# Side-chain replacements in a minibinder for a 3'-5' exonuclease

The surface this binder covers, on a 3'-5' exonuclease from Gammaproteobacteria, combines a strand edge lined with arginines, nonpolar side chains from that strand and a neighboring helix, and loops bearing tyrosine, histidine and another arginine. All structures and binding outcomes here are computed predictions, not laboratory measurements.

Target sequence: MIRFTPGSPEPGQAPPDWQGQLAQLAEHAQHPALQAFYQAGCPAADCALDDAPLIALDIETTGLNTRHDAIVSLGMVPFSLERIRCRDALYQVVKPTSELSDESITFHRITHSDIHQAPRVASVIETVLEALAGKLVVVHYQAIERGFLDQACRQALGEGLQFPVIDTMELEARLHRGDSEPNVFQRMFGKRKQSIRLADSRLRYNLPLYQAHHALTDAIATAELLQAQALTHYSPQVAVSRLWS

Starting binder, 94 residues: MSRYSDEQIRKLARAIIRRLEEKGFRIEDFGLIVLAIFKVFAENGFDEIRVAIELDREKKAIILLLDDRRLEIFYRVKDGVLYFPEKIRIRRLR

Structure prediction before any mutation:
Amino acid sequence: MIRFTPGSPEPGQAPPDWQGQLAQLAEHAQHPALQAFYQAGCPAADCALDDAPLIALDIETTGLNTRHDAIVSLGMVPFSLERIRCRDALYQVVKPTSELSDESITFHRITHSDIHQAPRVASVIETVLEALAGKLVVVHYQAIERGFLDQACRQALGEGLQFPVIDTMELEARLHRGDSEPNVFQRMFGKRKQSIRLADSRLRYNLPLYQAHHALTDAIATAELLQAQALTHYSPQVAVSRLWS
Amino acid sequence: MSRYSDEQIRKLARAIIRRLEEKGFRIEDFGLIVLAIFKVFAENGFDEIRVAIELDREKKAIILLLDDRRLEIFYRVKDGVLYFPEKIRIRRLR
């Protein structure tokens, strides 16, 4: 029987070498914004979580398919295990290539006026990269944030994006590894599943319930969840490489 | 130790009330209420603070946990829209 420490990675899996990977990407990137992003690097593998510069990111989309669906908003909030940096929070509505339905607008909490005035993703992607640069990005269900940012960079800059994350959904799944089949809940619900699992995970730590479907609110909720996971299940001194993907 | 006095937190609470009344939120829009509160934090110099924001439907209060303080901002509902009788309570958590 393989013994698992709660919150540990799967046995036999080495954590990614993100410092090495980002250095190599910096050497090969063609677009200046991607060069700058990769040159900023990431925390060292043995950096304590409490010392790492963290930024929570949530992306709201028209659907789950990175090739067919579009980003409609992004929320970012820098934080540490002790504080959320409200002044540096960023919320950006993005004008999609197709019109949003009235149901979609209500679901995303975006007005028609916000949509008409919003920039396209291509005109904001460099600002997003600057905000994320040098920080460890914290997400809840990484497939969305990684997939849609990668596609947005490919379309706007000609090259994809790779970056380390801490995925609060993955951390919670590790803590309950023996409770249910892996990924069954995730496969059934997609992005909707992400929102439900965020709320369910927060309830386990007695965190307030926010209404989902707003990118900045969900970014804040994700930051608070990592703070609670760290307090409850890890040391503030835990090496970031034990947490990142 | 809080970086902010009770007077600064009361000023923050009044700024929050003004913002939320200007917008005319419904209680169902709590996510948008949280966003509006975060914008008020930034505008009023509360930009590096441990925070949690909670809705207490029994007390009819928006609860802010601000470092070592619990700020309660009491609300009422008229025609589905929030309004604020300017009742505020601050307690130390310790």

In the starting model, the binder's second helix lays Phe30 and Val34 against target Tyr210, Leu35 against target His214 and Leu216, and Phe38 against target Ile84, Cys86 and Ile220. In the following loop, binder Asp47 and Ile49 make backbone hydrogen bonds with target Cys86 and Ile84. Each mutant is built from the current lead, initially this design, and compared with it.

## E48F and A52R

What happens when E48F and A52R alter the binder's loop together?

Predicted affinity decreases. In the current lead, Glu48 lies against target Arg83 and Arg85, while Ala52 sits at the edge of target Pro208, Tyr210 and Glu224. The mutant cannot be placed reliably. Losing an acid beside arginines or crowding a small site could each be responsible.

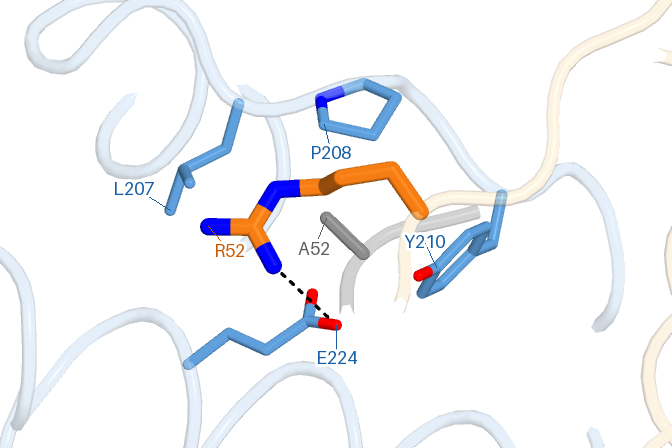
A52R near target Leu207, Pro208, Tyr210 and Glu224, with the old side chain gray, the new one orange and target residues blue. In every panel, a dashed line is a polar contact in that particular model; the description keeps to bonds found in a majority of the models.

## L32D

How does the helix respond to an acid, with L32D?

Predicted affinity rises, and this mutant becomes the current lead. Leu32 rests against target Arg109 and His214, whereas Asp32 forms a salt bridge with Arg109. Matching that charge probably outweighs the lost nonpolar contact. Elsewhere, binder Arg3 gains contact with target Arg83, and binder Gly31 loses its backbone hydrogen bond to target Thr217.

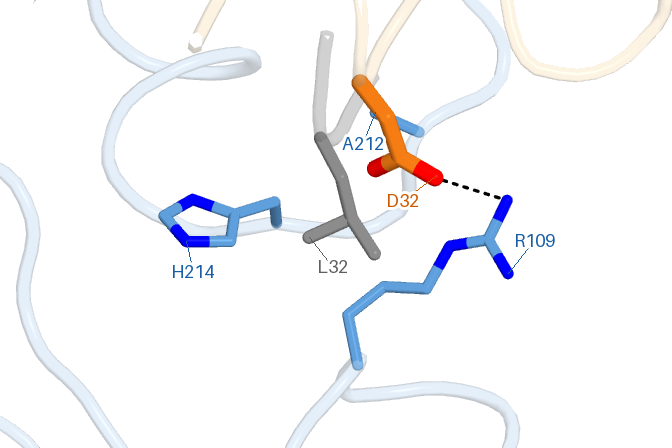
L32D with target Arg109, Ala212 and His214.

## I49T

What does the smaller, more polar side chain of I49T do?

Predicted affinity falls sharply. Ile49 pairs its backbone with target Ile84 and leans on target Cys86, but the mutant has no dependable binding mode. Threonine keeps isoleucine's branching next to the backbone, so nonpolar bulk seems to be what is missing.

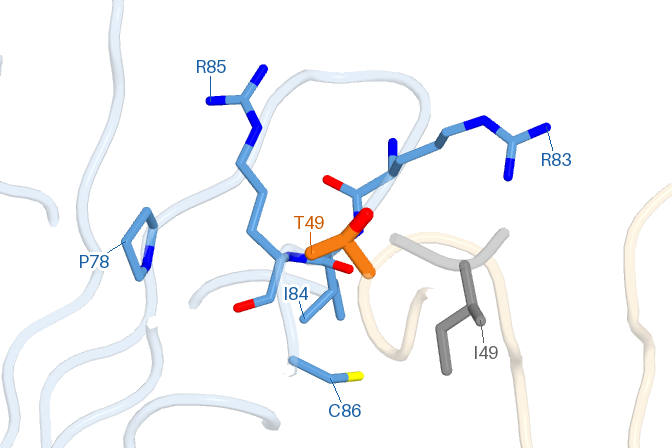
An overlay of I49T with target Arg83, Ile84, Arg85 and Cys86.

## I49Q

How does a longer polar side chain, I49Q, fare?

It comes out far behind in the prediction, with no trustworthy placement. Glutamine could in principle make the same backbone bond to target Ile84, which suggests that isoleucine's nonpolar contact with target Cys86 helps hold the pairing in place.

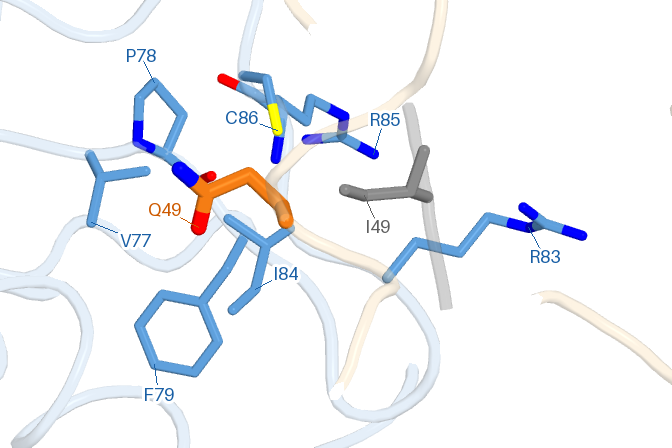
An overlay of I49Q with target residues including Val77, Phe79, Ile84 and Cys86.

## L35K and F41W

What follows from putting L35K and F41W into the helix?

The pair is expected to hurt greatly. Leu35 covers target His214 and Leu216, and Phe41 meets target Cys86. The mutant's contacts are uncertain. A charge on a largely nonpolar patch and an oversized ring are both plausible causes.

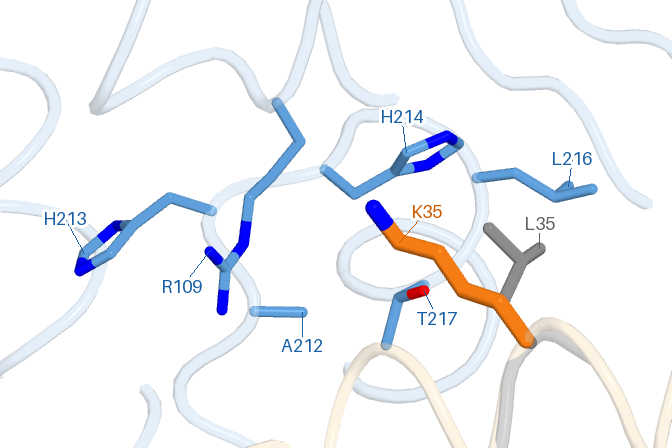
An overlay of L35K with target residues including Arg109, His214, Leu216 and Thr217.

## F30L, F38Y and I49R

Where does combining F30L, F38Y and I49R leave the binder?

Predicted affinity decreases steeply. In the current lead, Phe30 only grazes target Leu209, Phe38 sits on target Ile84, Cys86 and Ile220, and Ile49 holds the strand edge. No reliable complex emerges for the mutant. The other polar replacements at position 49 make I49R a suspect, though it is not isolated here.

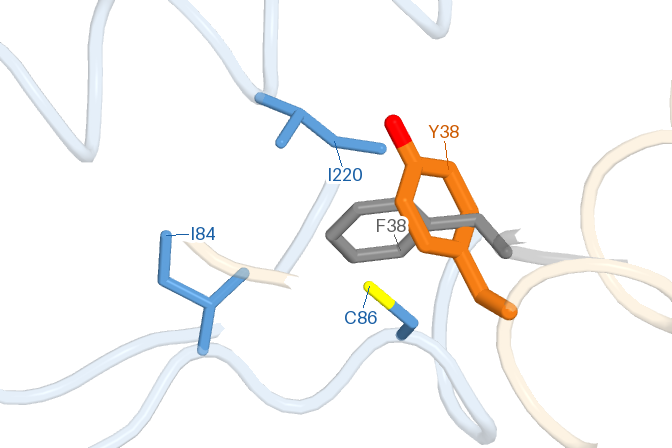
F38Y with target Ile84, Cys86 and Ile220.

## L35I

What is the effect of exchanging leucine for its isomer, L35I?

Predicted affinity falls a long way. Leu35 fits against target His214 and Leu216, while the isoleucine mutant finds no convincing position. Both side chains are nonpolar, so shape probably matters: isoleucine branches closer to the backbone and is also somewhat less suited to a helix.

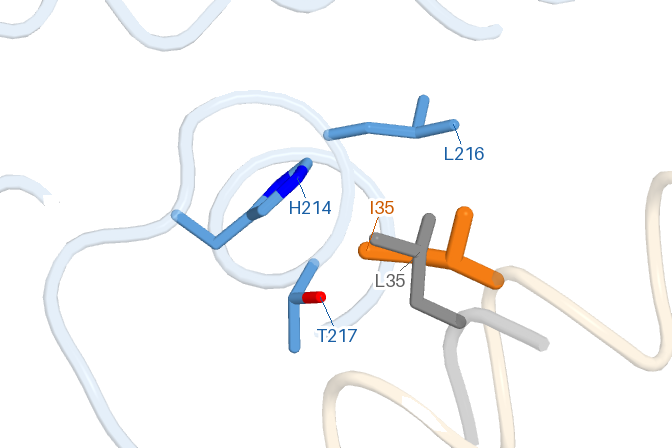
L35I with target His214, Leu216 and Thr217.

## V51G and I53V

What comes of trimming two loop side chains with V51G and I53V?

Predicted affinity increases, and both replacements pass into the current lead. Val51 only brushes target Glu224, whereas Gly51 makes a backbone hydrogen bond with target Glu82, perhaps through glycine's flexibility. Position 53 stays at the margin.

Binder Glu48 trades its backbone hydrogen bond to target Arg83 for a salt bridge, and binder Phe30 and Ala52 settle against target Pro208 and Glu224, respectively. Binder Arg3 and Glu54 lose their packing against the target.

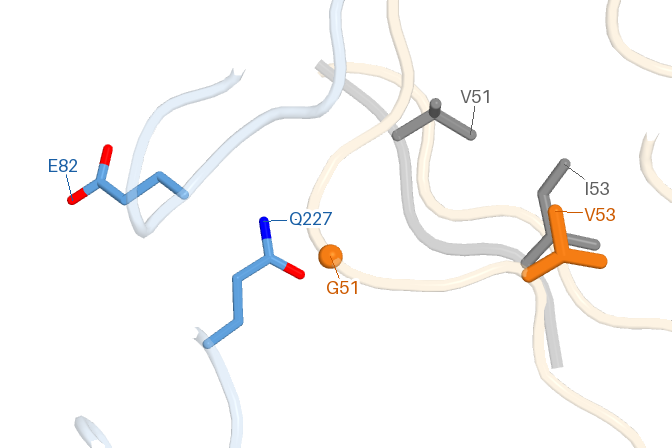
An overlay of V51G and I53V with target Glu82 and Gln227.

## E28N, F30I and L35S

How do E28N, F30I and L35S behave together?

This mutant comes out far behind in the prediction, its placement unresolved. Glu28 hardly reaches target Gln211, but Phe30 lies on target Pro208 and Tyr210, and Leu35 on target His214, Leu216 and Thr217. Small, polar serine would cover leucine's patch poorly, although the other replacements may contribute.

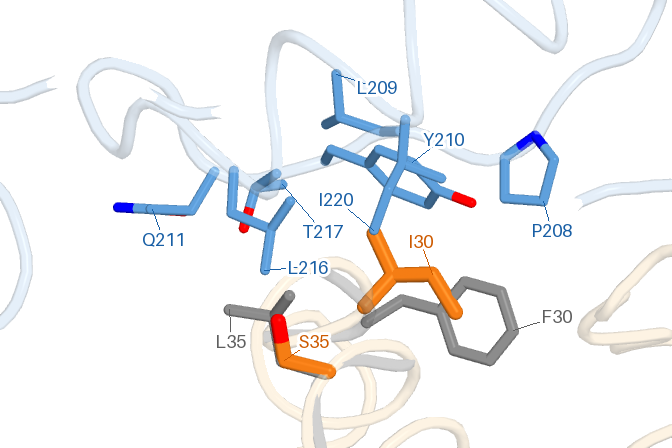
An overlay of L35S and F30I with target residues including Pro208, Tyr210, Leu216 and Thr217.

## A42V

What does the added bulk of A42V bring?

Predicted affinity decreases. Ala42 just skims target Arg87, while Val42 presses against target Cys86 and Arg87. Binder Ile49 also gains contact with target Ile84, and binder Asp67 a salt bridge with target Arg83. These gains do not explain the result; valine's lower helix preference might.

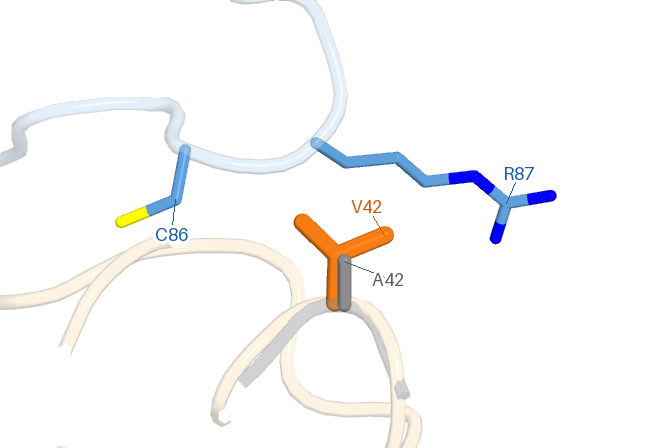
A42V with target Cys86 and Arg87.

## D32P, F41W and I49L

What results from D32P, F41W and I49L in one mutant?

They are expected to hurt badly. Asp32 engages target His108 and Arg109 through a hydrogen bond and a salt bridge, respectively, and Phe41 and Ile49 both touch target Cys86. The new contacts cannot be trusted. Proline removes the charge and may distort the helix, but any of the three could be responsible.

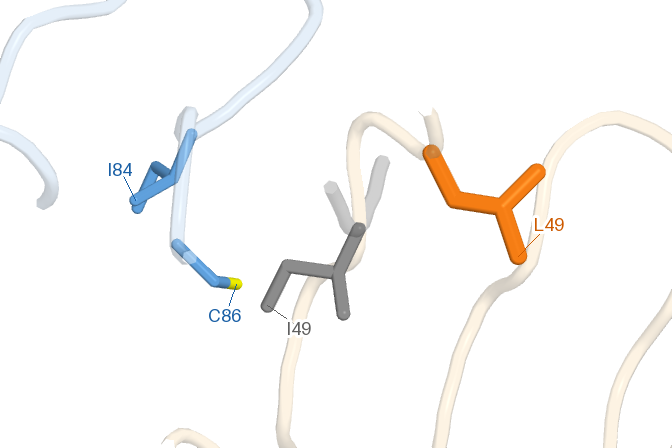
An overlay of I49L with target Ile84 and Cys86.

## V53I

What happens when V53I restores the starting residue?

Predicted affinity rises strongly, making this the current lead. Either side chain makes only glancing contact with target Pro208 and Glu224, so the interface contacts offer no explanation. This mutant differs from the earlier L32D lead only by V51G, which points to glycine as the helpful half of that pair of loop replacements.

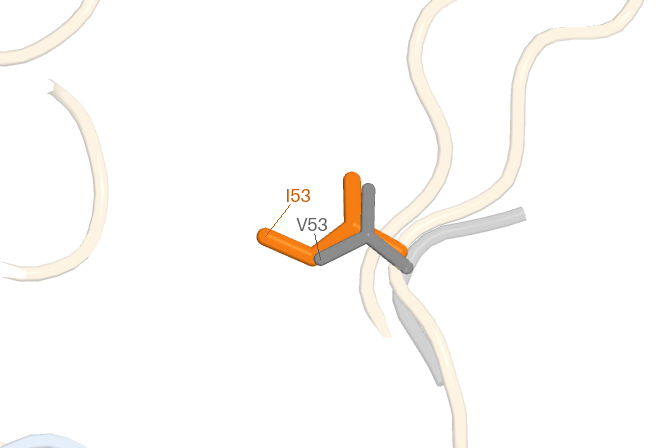
V53I, with no target residue close enough to be drawn.

## F38Y, G45D and R50M

How does the binder fare with F38Y, G45D and R50M?

It comes out ahead in the prediction, and all three join the current lead. Tyr38 keeps phenylalanine's contacts with target Ile84, Cys86 and Ile220. Gly45 grazes target Arg87, while Asp45 has no lasting partner. Arg50 sits against the like-charged target Arg83, whereas Met50 only brushes target Glu82 and Arg83.

Relief of that repulsion is a plausible reason, but no replacement is tested alone. The gain comes despite losing the backbone bond between binder Gly51 and target Glu82.

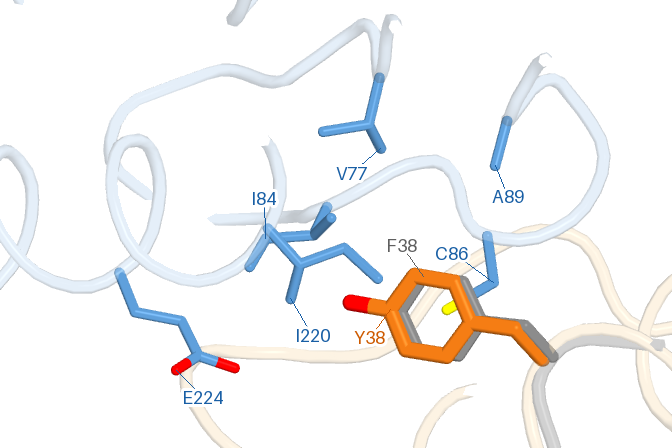
F38Y with target residues including Val77, Ile84, Cys86 and Ile220.

## E48D and A52L

What do a shorter acid and a larger nonpolar residue, E48D and A52L, do?

Predicted affinity falls heavily. Glu48 forms a salt bridge with target Arg83, and Ala52 nestles against target Glu224. With no reliable structure for the mutant, both aspartate's shorter reach and crowding by leucine remain possible causes.

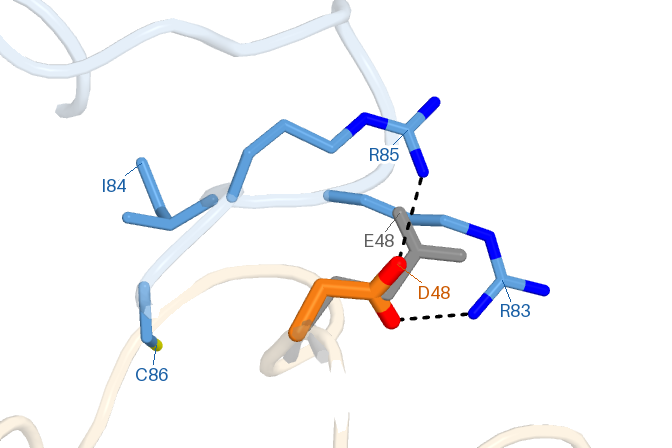
E48D with target Arg83, Ile84, Arg85 and Cys86.

## F30V

What follows when F30V removes an aromatic ring?

Predicted affinity is about unchanged, and the current lead keeps Phe30. Phenylalanine contacts target Pro208 and Tyr210, while valine retains only Tyr210, suggesting that the extra reach adds little.

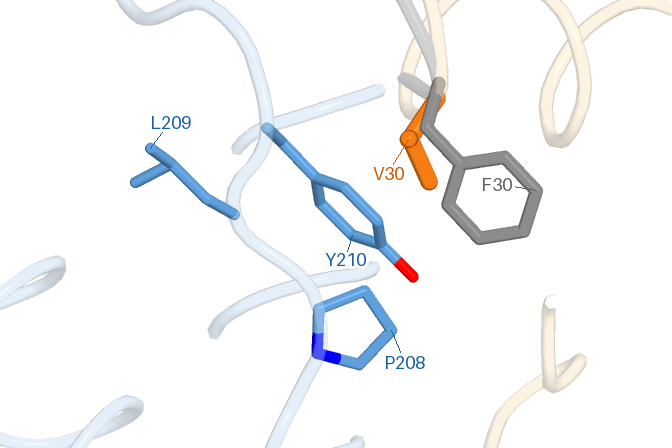
F30V with target Pro208, Leu209 and Tyr210.

## F46Y and E48D

How does F46Y fare alongside E48D?

Predicted affinity decreases greatly. Position 46 shifts its faint contact from target Arg87 to Cys86. Asp48 keeps the salt bridge with target Arg83, but binder Asp67 loses its own. Both mutants containing E48D fall far behind, which casts suspicion on the shorter acid without isolating it.

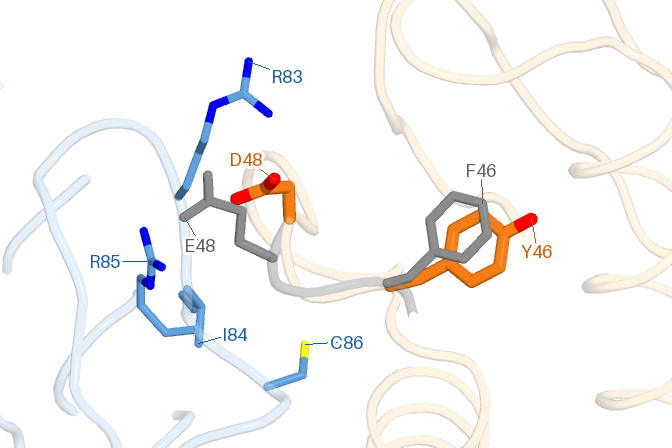
E48D and F46Y with target Arg83, Ile84, Arg85 and Cys86.

## The overall lead and what this target wants

The best design carries L32D, F38Y, G45D, R50M and V51G. It comes out far ahead of the start in the prediction, with a confidently modelled interface.

Its sequence: MSRYSDEQIRKLARAIIRRLEEKGFRIEDFGDIVLAIYKVFAENDFDEIMGAIELDREKKAIILLLDDRRLEIFYRVKDGVLYFPEKIRIRRLR

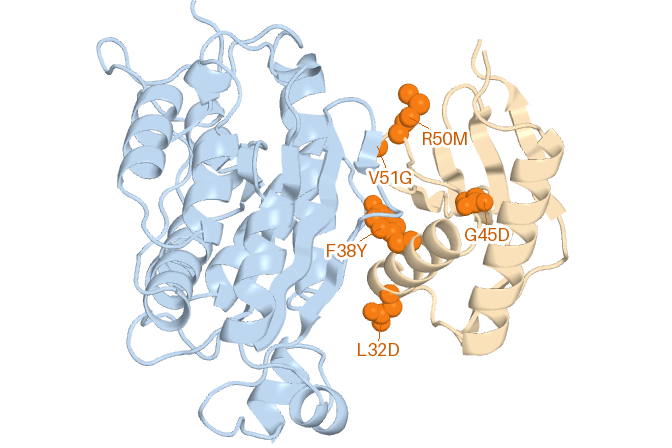
The whole final complex, with the target pale blue, the binder pale orange and side chains that differ from the start as orange spheres.

On the binder's helix, the predictions favor aspartate at 32 facing target Arg109 and leucine at 35 over target His214, Leu216 and Thr217. The best design also keeps aromatic rings at 38 and 41 beside target Cys86, and nonpolar residues at 30 and 34 on target Tyr210. Valine serves about as well as phenylalanine at 30.

Along the target's strand edge, they favor backbone pairing through binder Asp47 and Ile49, with binder Asp47, Glu48 and Asp67 answering target Arg87 and Arg83. Glycine at 51 and isoleucine at 53 are preferred, as may be a small residue at 52 and an uncharged one at 50.

The predictions argue against polar residues at 49, isoleucine at 35, and valine at 42 or 53. Less certainly, because the evidence comes from combined replacements, they also disfavor polar residues at 35, tryptophan at 41 and a shorter acid at 48.